The target was bacterial peptidase M6: MNFSNKKVVRTYASPHSKNAWGYIETIGWRKLGQLSTDGVTNMFIMLNAAKGSGKTVSGTIDASNQITLLYF

The starting nanobody, numbered sequentially along its chain, was: QVQLQESGGGLVQAGGSLRLSCAASGTLSRVLAMGWYRQAPGKEREFVATIFDDGVTDYADSVKGRFTISRDNAKNTVYLQMNSLKPEDTAVYYCAVTDIDESEGDEPTEYWGQGTQVTVSS

The predicted pose of the binder on its target:
């Protein structure tokens, strides 16, 4: 499923590998997709950059409820 | 384990008000968010509102200006004040709590109540 122009309300991470999450406005908490560690890191950087600059994000959530595509 | 106790549902006439409450107890570590979802018959569960531990809120467009979410962090209790109720607000309302669950690898974990019925008659 796709989403467009949603605010990033909060982000969360722990020291565990690939454990990074974003709370997307009206959608809720979504874990970043688990294909690769650097893929998780890239998307997490984008979430925080959008949140810090006040910009919205767009992307795709897969059948496992994870974010698999992200842009802003 | 985490237990959620919901209250405040019922039957009300259109234009009326209800206040829902949900108290969370048990083995809670860091309650990041508390909120409400609803499900009308034959429909998917939909987001209503969430409030974070620092007071930031998020509302569905369909309830903005009519519903107000609040929380008492000392009691781990979330409230939903529902004003100007419409027949379209008729649903089972579910409390949801997001806690950091160390046994699940420090992930935000959602816990759900059993739901409380809200019925708005015309």
């Amino acid at each position: 499923m796709n989403f467009s122009n949603k605010k990033v309300v909060r982000t969360y991470a722990s020291p565990h590998s690939k454990n990074a999450w974003g709370y997307i406005e009206t959608i809720g908490w979504r874990k970043l997709g688990q294909l690769s560690t650097d893929g998780v890191t890239n998307m997490f950087i984008m979430l925080n950059a959008a949140k810090g600059s006040g910009k919205t994000v767009s992307g795709t959530i897969d059948a496992s409820n994870q974010i698999t595509l992200l842009y802003f | 384990q985490v237990q959620l106790q919901e209250s405040g549902g019922g039957l009300v006439q259109a234009g009326g008000s209800l206040r829902l409450s949900c108290a969370a107890s048990g083995t809670l570590s860091r309650v990041l968010a508390m909120g409400w979802y609803r499900q009308a018959p034959g429909k998917e569960r939909e987001f209503v509102a969430t409030i974070f531990d620092d007071g930031v809120t998020d509302y569905a467009d369909s309830v903005k200006g009519r519903f107000t979410i609040s929380r008492d962090n000392a009691k781990n209790t979330v409230y939903l004040q529902m004003n100007s109720l419409k027949p379209e607000d008729t649903a089972v309302y579910y409390c949801a709590v997001t806690d950091i669950d160390e046994s699940e690898g420090d992930e935000p974990t959602e816990y759900w109540g059993q739901g409380t019925q809200v019925t708005v008659s015309s």

All structures and changes in binding below came from computation, not from experiment.

## Candidate 1

The first mutations were L32->V + P108->Y. In CDR1, L32 rested against target W29, while P108 in CDR3 lay among the target aromatics Y12, W21 and W29.

Predicted affinity fell, and the starting design remained the incumbent. No reliable pose emerged. Tyrosine may have been too bulky among three rings, though shortening L32 could also have hurt.

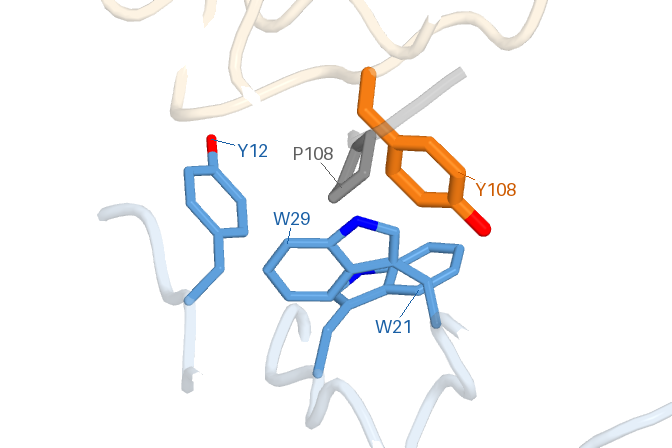
P108->Y overlaid on the earlier pose near target Y12, W21 and W29, with the old side chain gray, the new one orange and target residues blue. Each close-up shows one of several predicted models, with close polar atoms joined by dashes; the description keeps to bonds found in a majority of the models.

## Candidate 2

T50->I + D58->E changed two CDR2 residues that both hydrogen-bonded to target Y23. D58 also bonded to the backbone of target T26 and sat near the like-charged E25.

The pair was predicted to be harmless but no improvement, and was not kept. I50 still touched Y23, while E58 met target V9 instead. New hydrogen bonds from binder Y37 to Y23 and binder T98 to target W29 may have offset those lost.

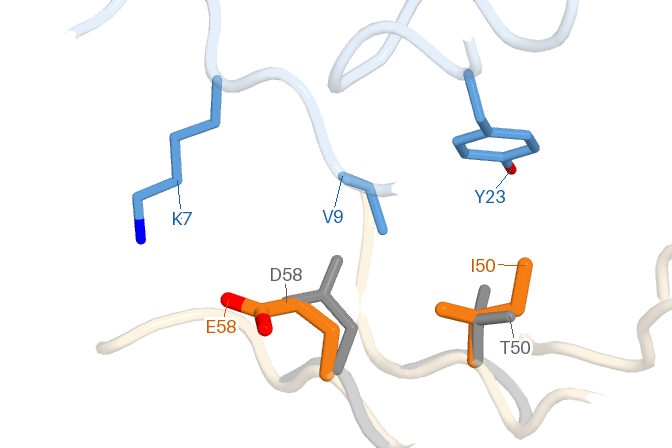
T50->I + D58->E near target K7, V9 and Y23, with the old binder overlaid on the new pose.

## Candidate 3

F52->Y + I100->F enlarged two side chains. F52 in CDR2 contacted target V9, R10, Y23 and W29, and I100 in CDR3 leaned on target Y12.

This candidate underperformed in silico and could not be placed with confidence. Crowding at either site was a plausible cause.

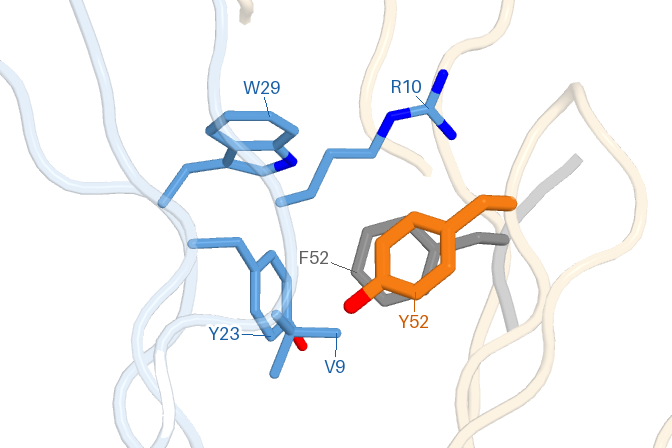
F52->Y beside target V9, R10, Y23 and W29.

## Candidate 4

F52->W + D58->E put a larger ring against target V9, R10, Y23 and W29, and lengthened the acid that bonded to target Y23 and T26.

Predicted affinity was lower, with no dependable pose. Since E58 had been tolerated in candidate 2, suspicion fell mainly on the bulk of tryptophan.

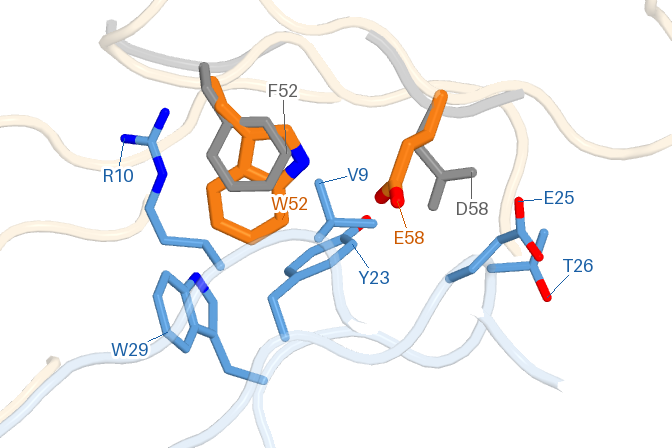
F52->W + D58->E overlaid on the earlier pose near target V9, R10, Y23, E25, T26 and W29.

## Candidate 5

P108->L, on its own, replaced the proline lying among target Y12, W21 and W29.

Predicted affinity rose sharply, making this the new incumbent. L108 touched the same three rings, and binder D106 gained contact with target S14. Leucine reaches farther than proline and can adjust its shape, so it probably filled this hydrophobic hollow more snugly.

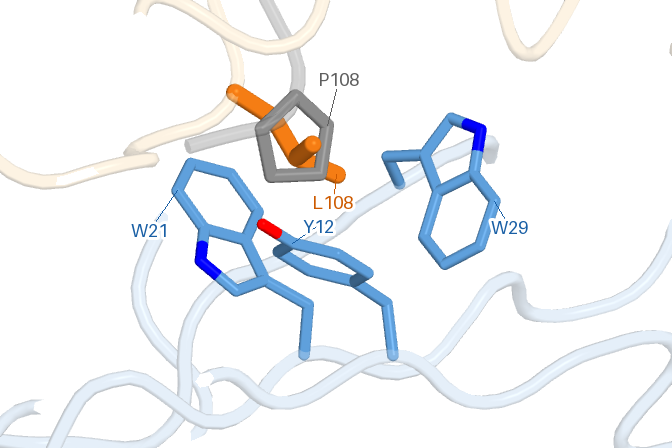
P108->L among target Y12, W21 and W29.

## Candidate 6

D106->M + L108->F both lay in CDR3. D106 touched target S14 and H16 and bonded through its backbone to Y12 and N19, while L108 occupied the aromatic hollow.

The variant was predicted to bind much worse, and its placement was uncertain. Methionine may have suited the polar loop poorly, or the rigid phenyl ring may not have fitted as leucine did.

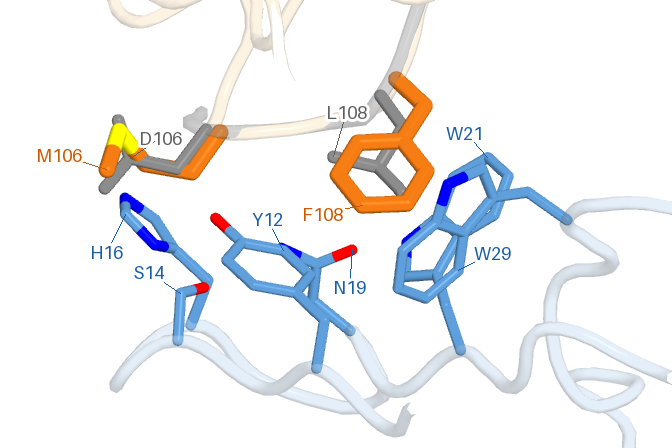
D106->M + L108->F near target Y12, S14, H16, N19, W21 and W29.

## Candidate 7

In A33->S + F52->A, the CDR1 alanine had only grazed target W29, whereas F52 had spanned target V9, R10, Y23 and W29.

The pair outperformed the incumbent in silico and replaced it. S33 hydrogen-bonded to W29, whose indole NH is a natural partner for a hydroxyl. A52 merely brushed R10, and binder D54 lost its salt bridge to that arginine. The new bond may have outweighed these losses, or phenylalanine may have been an awkward fit all along.

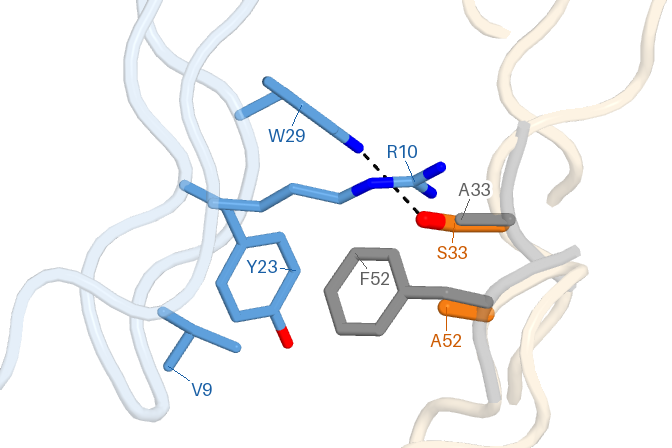
A33->S + F52->A near target V9, R10, Y23 and W29.

## Candidate 8

L32->W + S33->V altered two neighbors on target W29, one in nonpolar contact and the other hydrogen-bonded.

Predicted affinity dropped steeply. W32 left W29 and only skimmed target R10. V33 lay against target Y23 and W29 but had no hydroxyl to offer. Giving up both original interactions with the indole probably explained the drop.

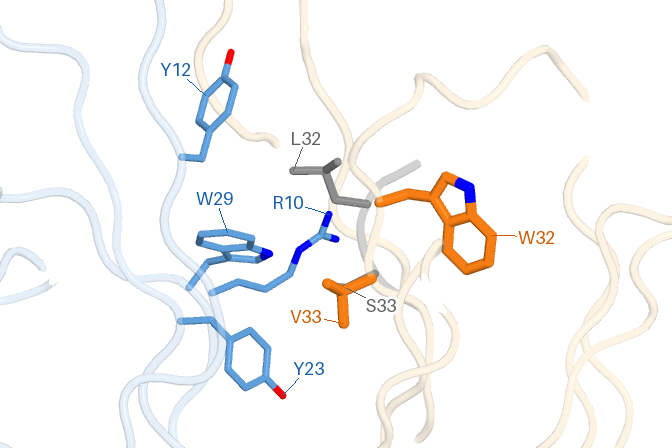
L32->W + S33->V near target R10, Y12, Y23 and W29.

## Candidate 9

L32->M + S33->V revisited the same two partners of target W29, with a flexible side chain at 32.

This too was predicted to bind far worse. M32 reached target Y12 and W29, but the pose shifted and V33 ended up against target R10. Binder D53 lost its salt bridge to R10, and T50 its hydrogen bond to target Y23. Valine was common to both losses, which pointed toward the missing hydroxyl without isolating it.

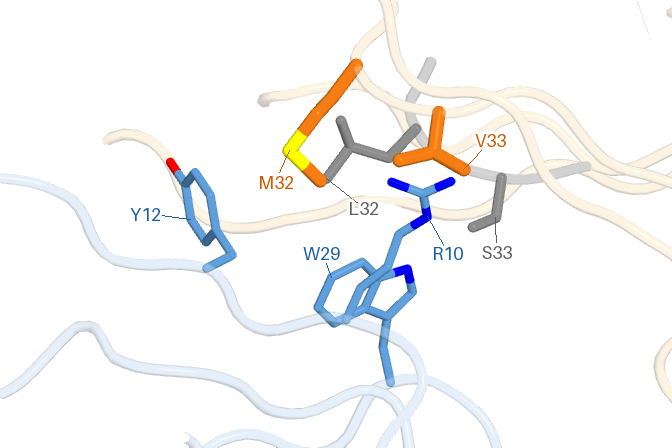
L32->M + S33->V near target R10, Y12 and W29.

## Candidate 10

I100->T + D106->T placed two threonines in CDR3. I100 had rested on target Y12, and D106 had touched target H16 while its backbone bonded to Y12 and N19.

Predicted affinity was much lower. T100 still met Y12, but T106 lost the backbone bond to it, and binder G105 switched a backbone bond from H16 to Y12. Beta-branching at 106 may have reshaped the loop, and threonine at 100 offered the ring less nonpolar surface.

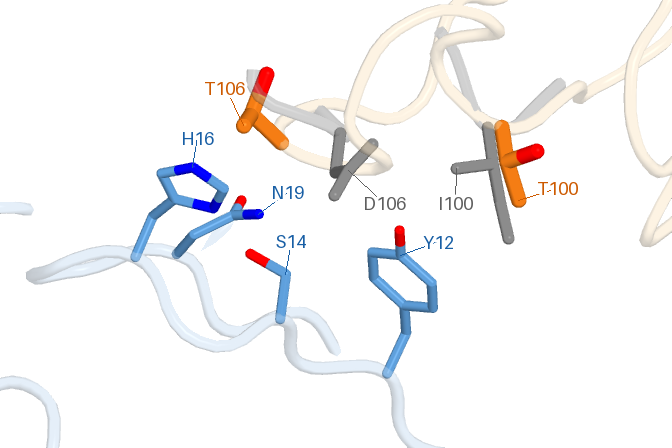
I100->T + D106->T near target Y12, S14, H16 and N19.

## Candidate 11

A52->L + I100->V extended the alanine that brushed target R10 and trimmed the isoleucine on target Y12.

The combination was predicted to be helpful and became the incumbent. L52 contacted target V9, R10 and Y23, and V100 stayed on Y12. Binder D54 recovered its salt bridge to R10, and L32 now reached Y12. Leucine seemed to refill the space without an aromatic ring's bulk, although valine may have shared the credit.

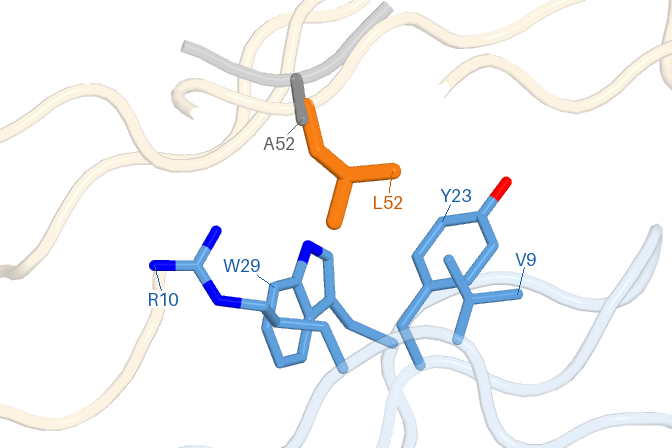
A52->L beside target V9, R10, Y23 and W29.

## Candidate 12

V56->P + D58->P introduced two prolines into CDR2. V56 had scarcely reached target V9, while D58 bonded to target Y23 and the T26 backbone.

The candidate badly underperformed in silico and yielded no trustworthy pose. Proline cannot make aspartate's side-chain bonds, and losing two backbone NH groups could have distorted the strand.

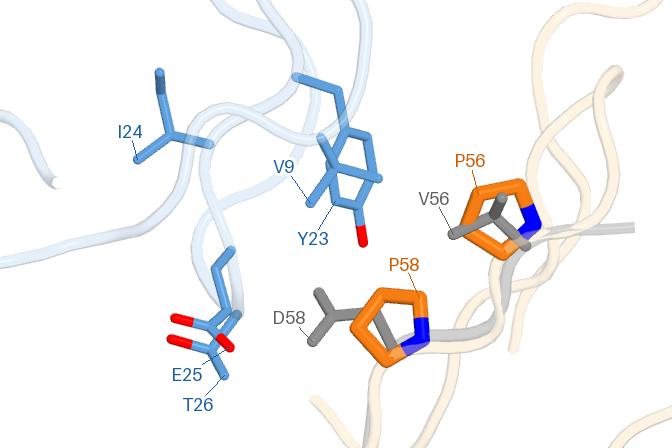
V56->P + D58->P overlaid on the earlier pose near target V9, Y23, I24, E25 and T26.

## Candidate 13

Next came T98->A + G105->N in CDR3. T98 sat against target W29, and the G105 backbone bonded to target H16 and N19.

Predicted affinity hardly moved, so the incumbent stayed. A98 nearly lost touch with W29. N105 kept the H16 bond and added side-chain contact there, but dropped the N19 bond. Either both mutations mattered little or their effects cancelled.

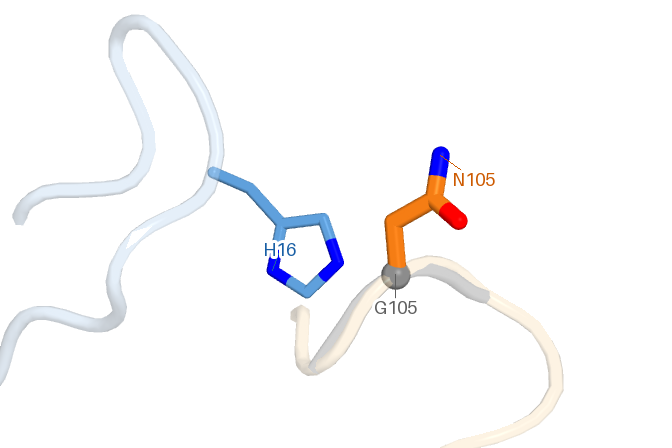
G105->N beside target H16.

## Candidate 14

S33->T added a methyl group to the serine bonded to target W29.

It was predicted to be harmless, with no gain to carry forward. T33 retained the bond and nestled against target Y23 and W29, though binder L52 lost Y23 and D54 lost its bridge to target R10. Threonine is shaped like valine, so its tolerance suggested that the hydroxyl mattered here, albeit in a different background from the valine variants.

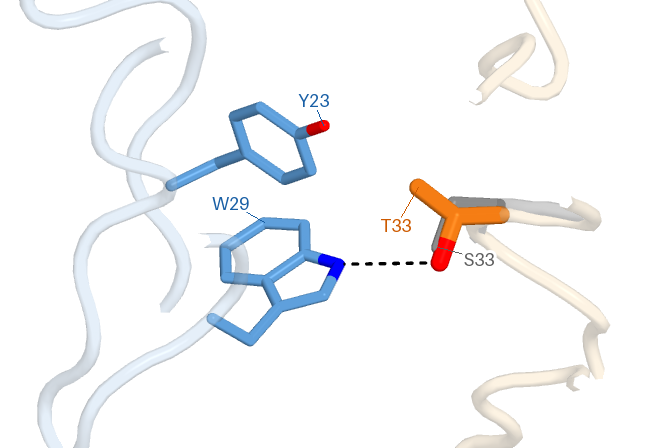
S33->T beside target Y23 and W29.

## Candidate 15

G105->L + L108->A changed the glycine bonded to target H16 and N19 and the leucine among target Y12, W21 and W29.

Predicted affinity fell heavily. L105 contacted H16 much as asparagine had, while A108 reached only W21. Emptying the aromatic hollow was the likelier cause.

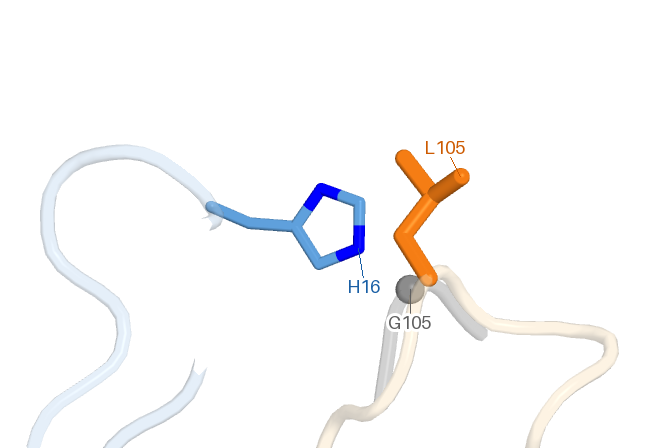
G105->L beside target H16.

## Candidate 16

D58->E + E107->P altered two acids: D58, bonded to target Y23 and T26, and E107 in CDR3, salt-bridged to target K31.

The result was predicted to bind far worse. E58 preserved both bonds, although binder T50 lost its own to Y23. P107 made only glancing contact with target N19 and W21. Losing the K31 bridge and constraining the loop probably cost most, given the earlier tolerance of E58.

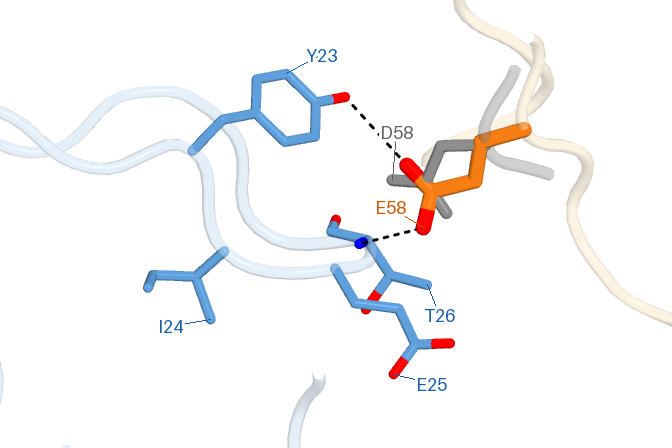
D58->E near target Y23, I24, E25 and T26.

## Candidate 17

T50->V + L108->F removed the hydroxyl bonded to target Y23 and swapped out the leucine among target Y12, W21 and W29.

Predicted affinity was lower. V50 touched Y23 without bonding. F108 met all three rings, but nearby contacts rearranged, with binder L32 leaving Y12 and G105 losing its bond to target H16. The phenyl ring may have nudged its neighbors aside, though V50 could also have contributed.

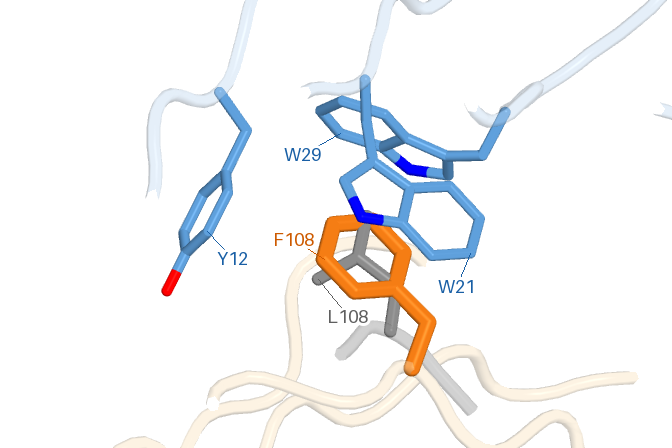
L108->F among target Y12, W21 and W29.

## Candidate 18

Y59->E put a charge on a CDR2 residue that lay just within reach of target T26.

Predicted affinity was essentially unchanged, and the mutation was not retained. E59 was equally marginal to T26, suggesting that this side chain had little role at the interface.

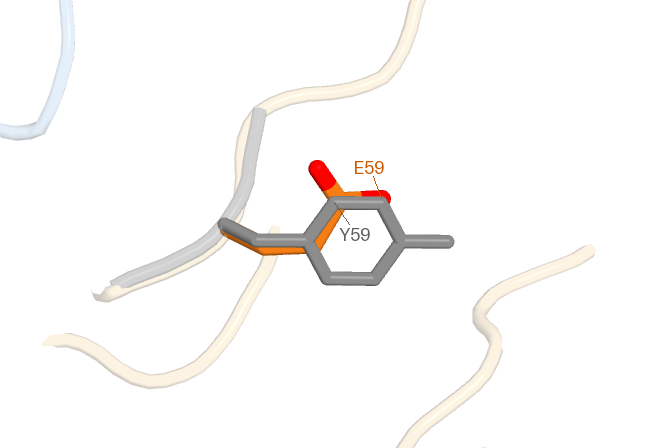
Y59->E, with no target residue near enough to be drawn.

## Candidate 19

L32->S + L108->V shrank two leucines. Both touched target Y12 and W29, and L108 also touched W21.

The pair was predicted to be very harmful. S32 made no stable contact with the target, and binder T50 lost its bond to target Y23. V108 still reached all three rings, but the two smaller side chains probably left the aromatic surface less well covered.

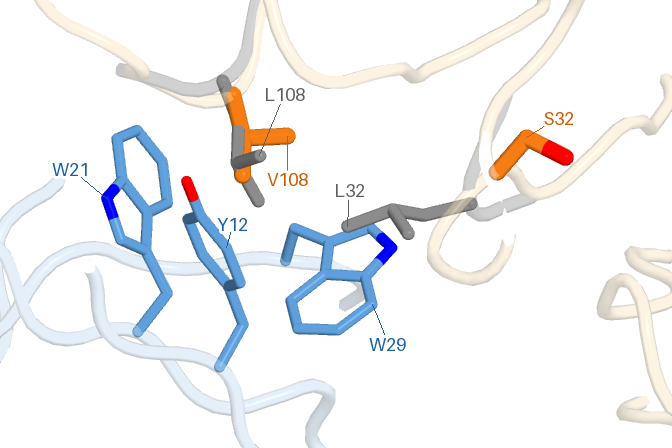
L32->S + L108->V near target Y12, W21 and W29.

## What the predictions favor

Candidate 11 was the best overall, with a confidently modelled interface and far higher predicted affinity than the start. It carried A33->S + F52->L + I100->V + P108->L.

Its sequence was: QVQLQESGGGLVQAGGSLRLSCAASGTLSRVLSMGWYRQAPGKEREFVATILDDGVTDYADSVKGRFTISRDNAKNTVYLQMNSLKPEDTAVYYCAVTDVDESEGDELTEYWGQGTQVTVSS

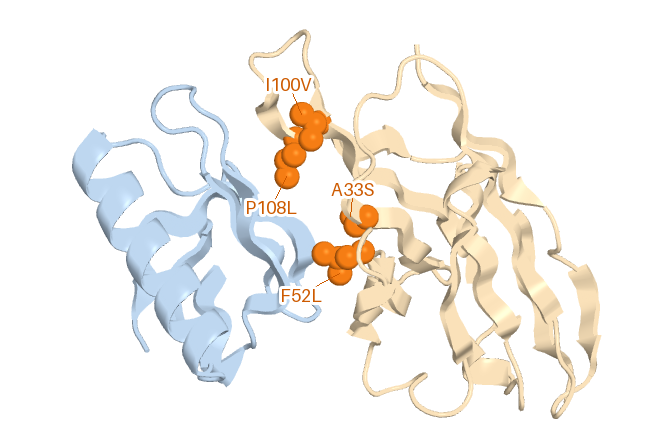
The whole final complex, with the target pale blue, the binder pale orange and side chains differing from the start as orange spheres.

The predictions favored aliphatic side chains against target Y12, W21 and W29. Leucine at binder position 108 gave the only gain traced to a single mutation, supported by leucine at 32 and valine or isoleucine at 100. They also favored a small hydroxyl at 33 for W29, and leucine at 52 against target V9, R10 and Y23.

Around that core, the best model kept binder D53 and D54 paired with target R10, E107 with K31, and T50 and D58 bonded to Y23. The backbone of binder 105 and 106 held target Y12, H16 and N19. Position 59 looked free to vary, and 98 and 105 tolerated some change.

The predictions argued against larger aromatics at 52, aromatic or small residues at 108, valine at 33, replacing L32 or D106, and prolines at 56, 58 or 107. These warnings all came from paired mutations, so the blame on any one position remained an inference.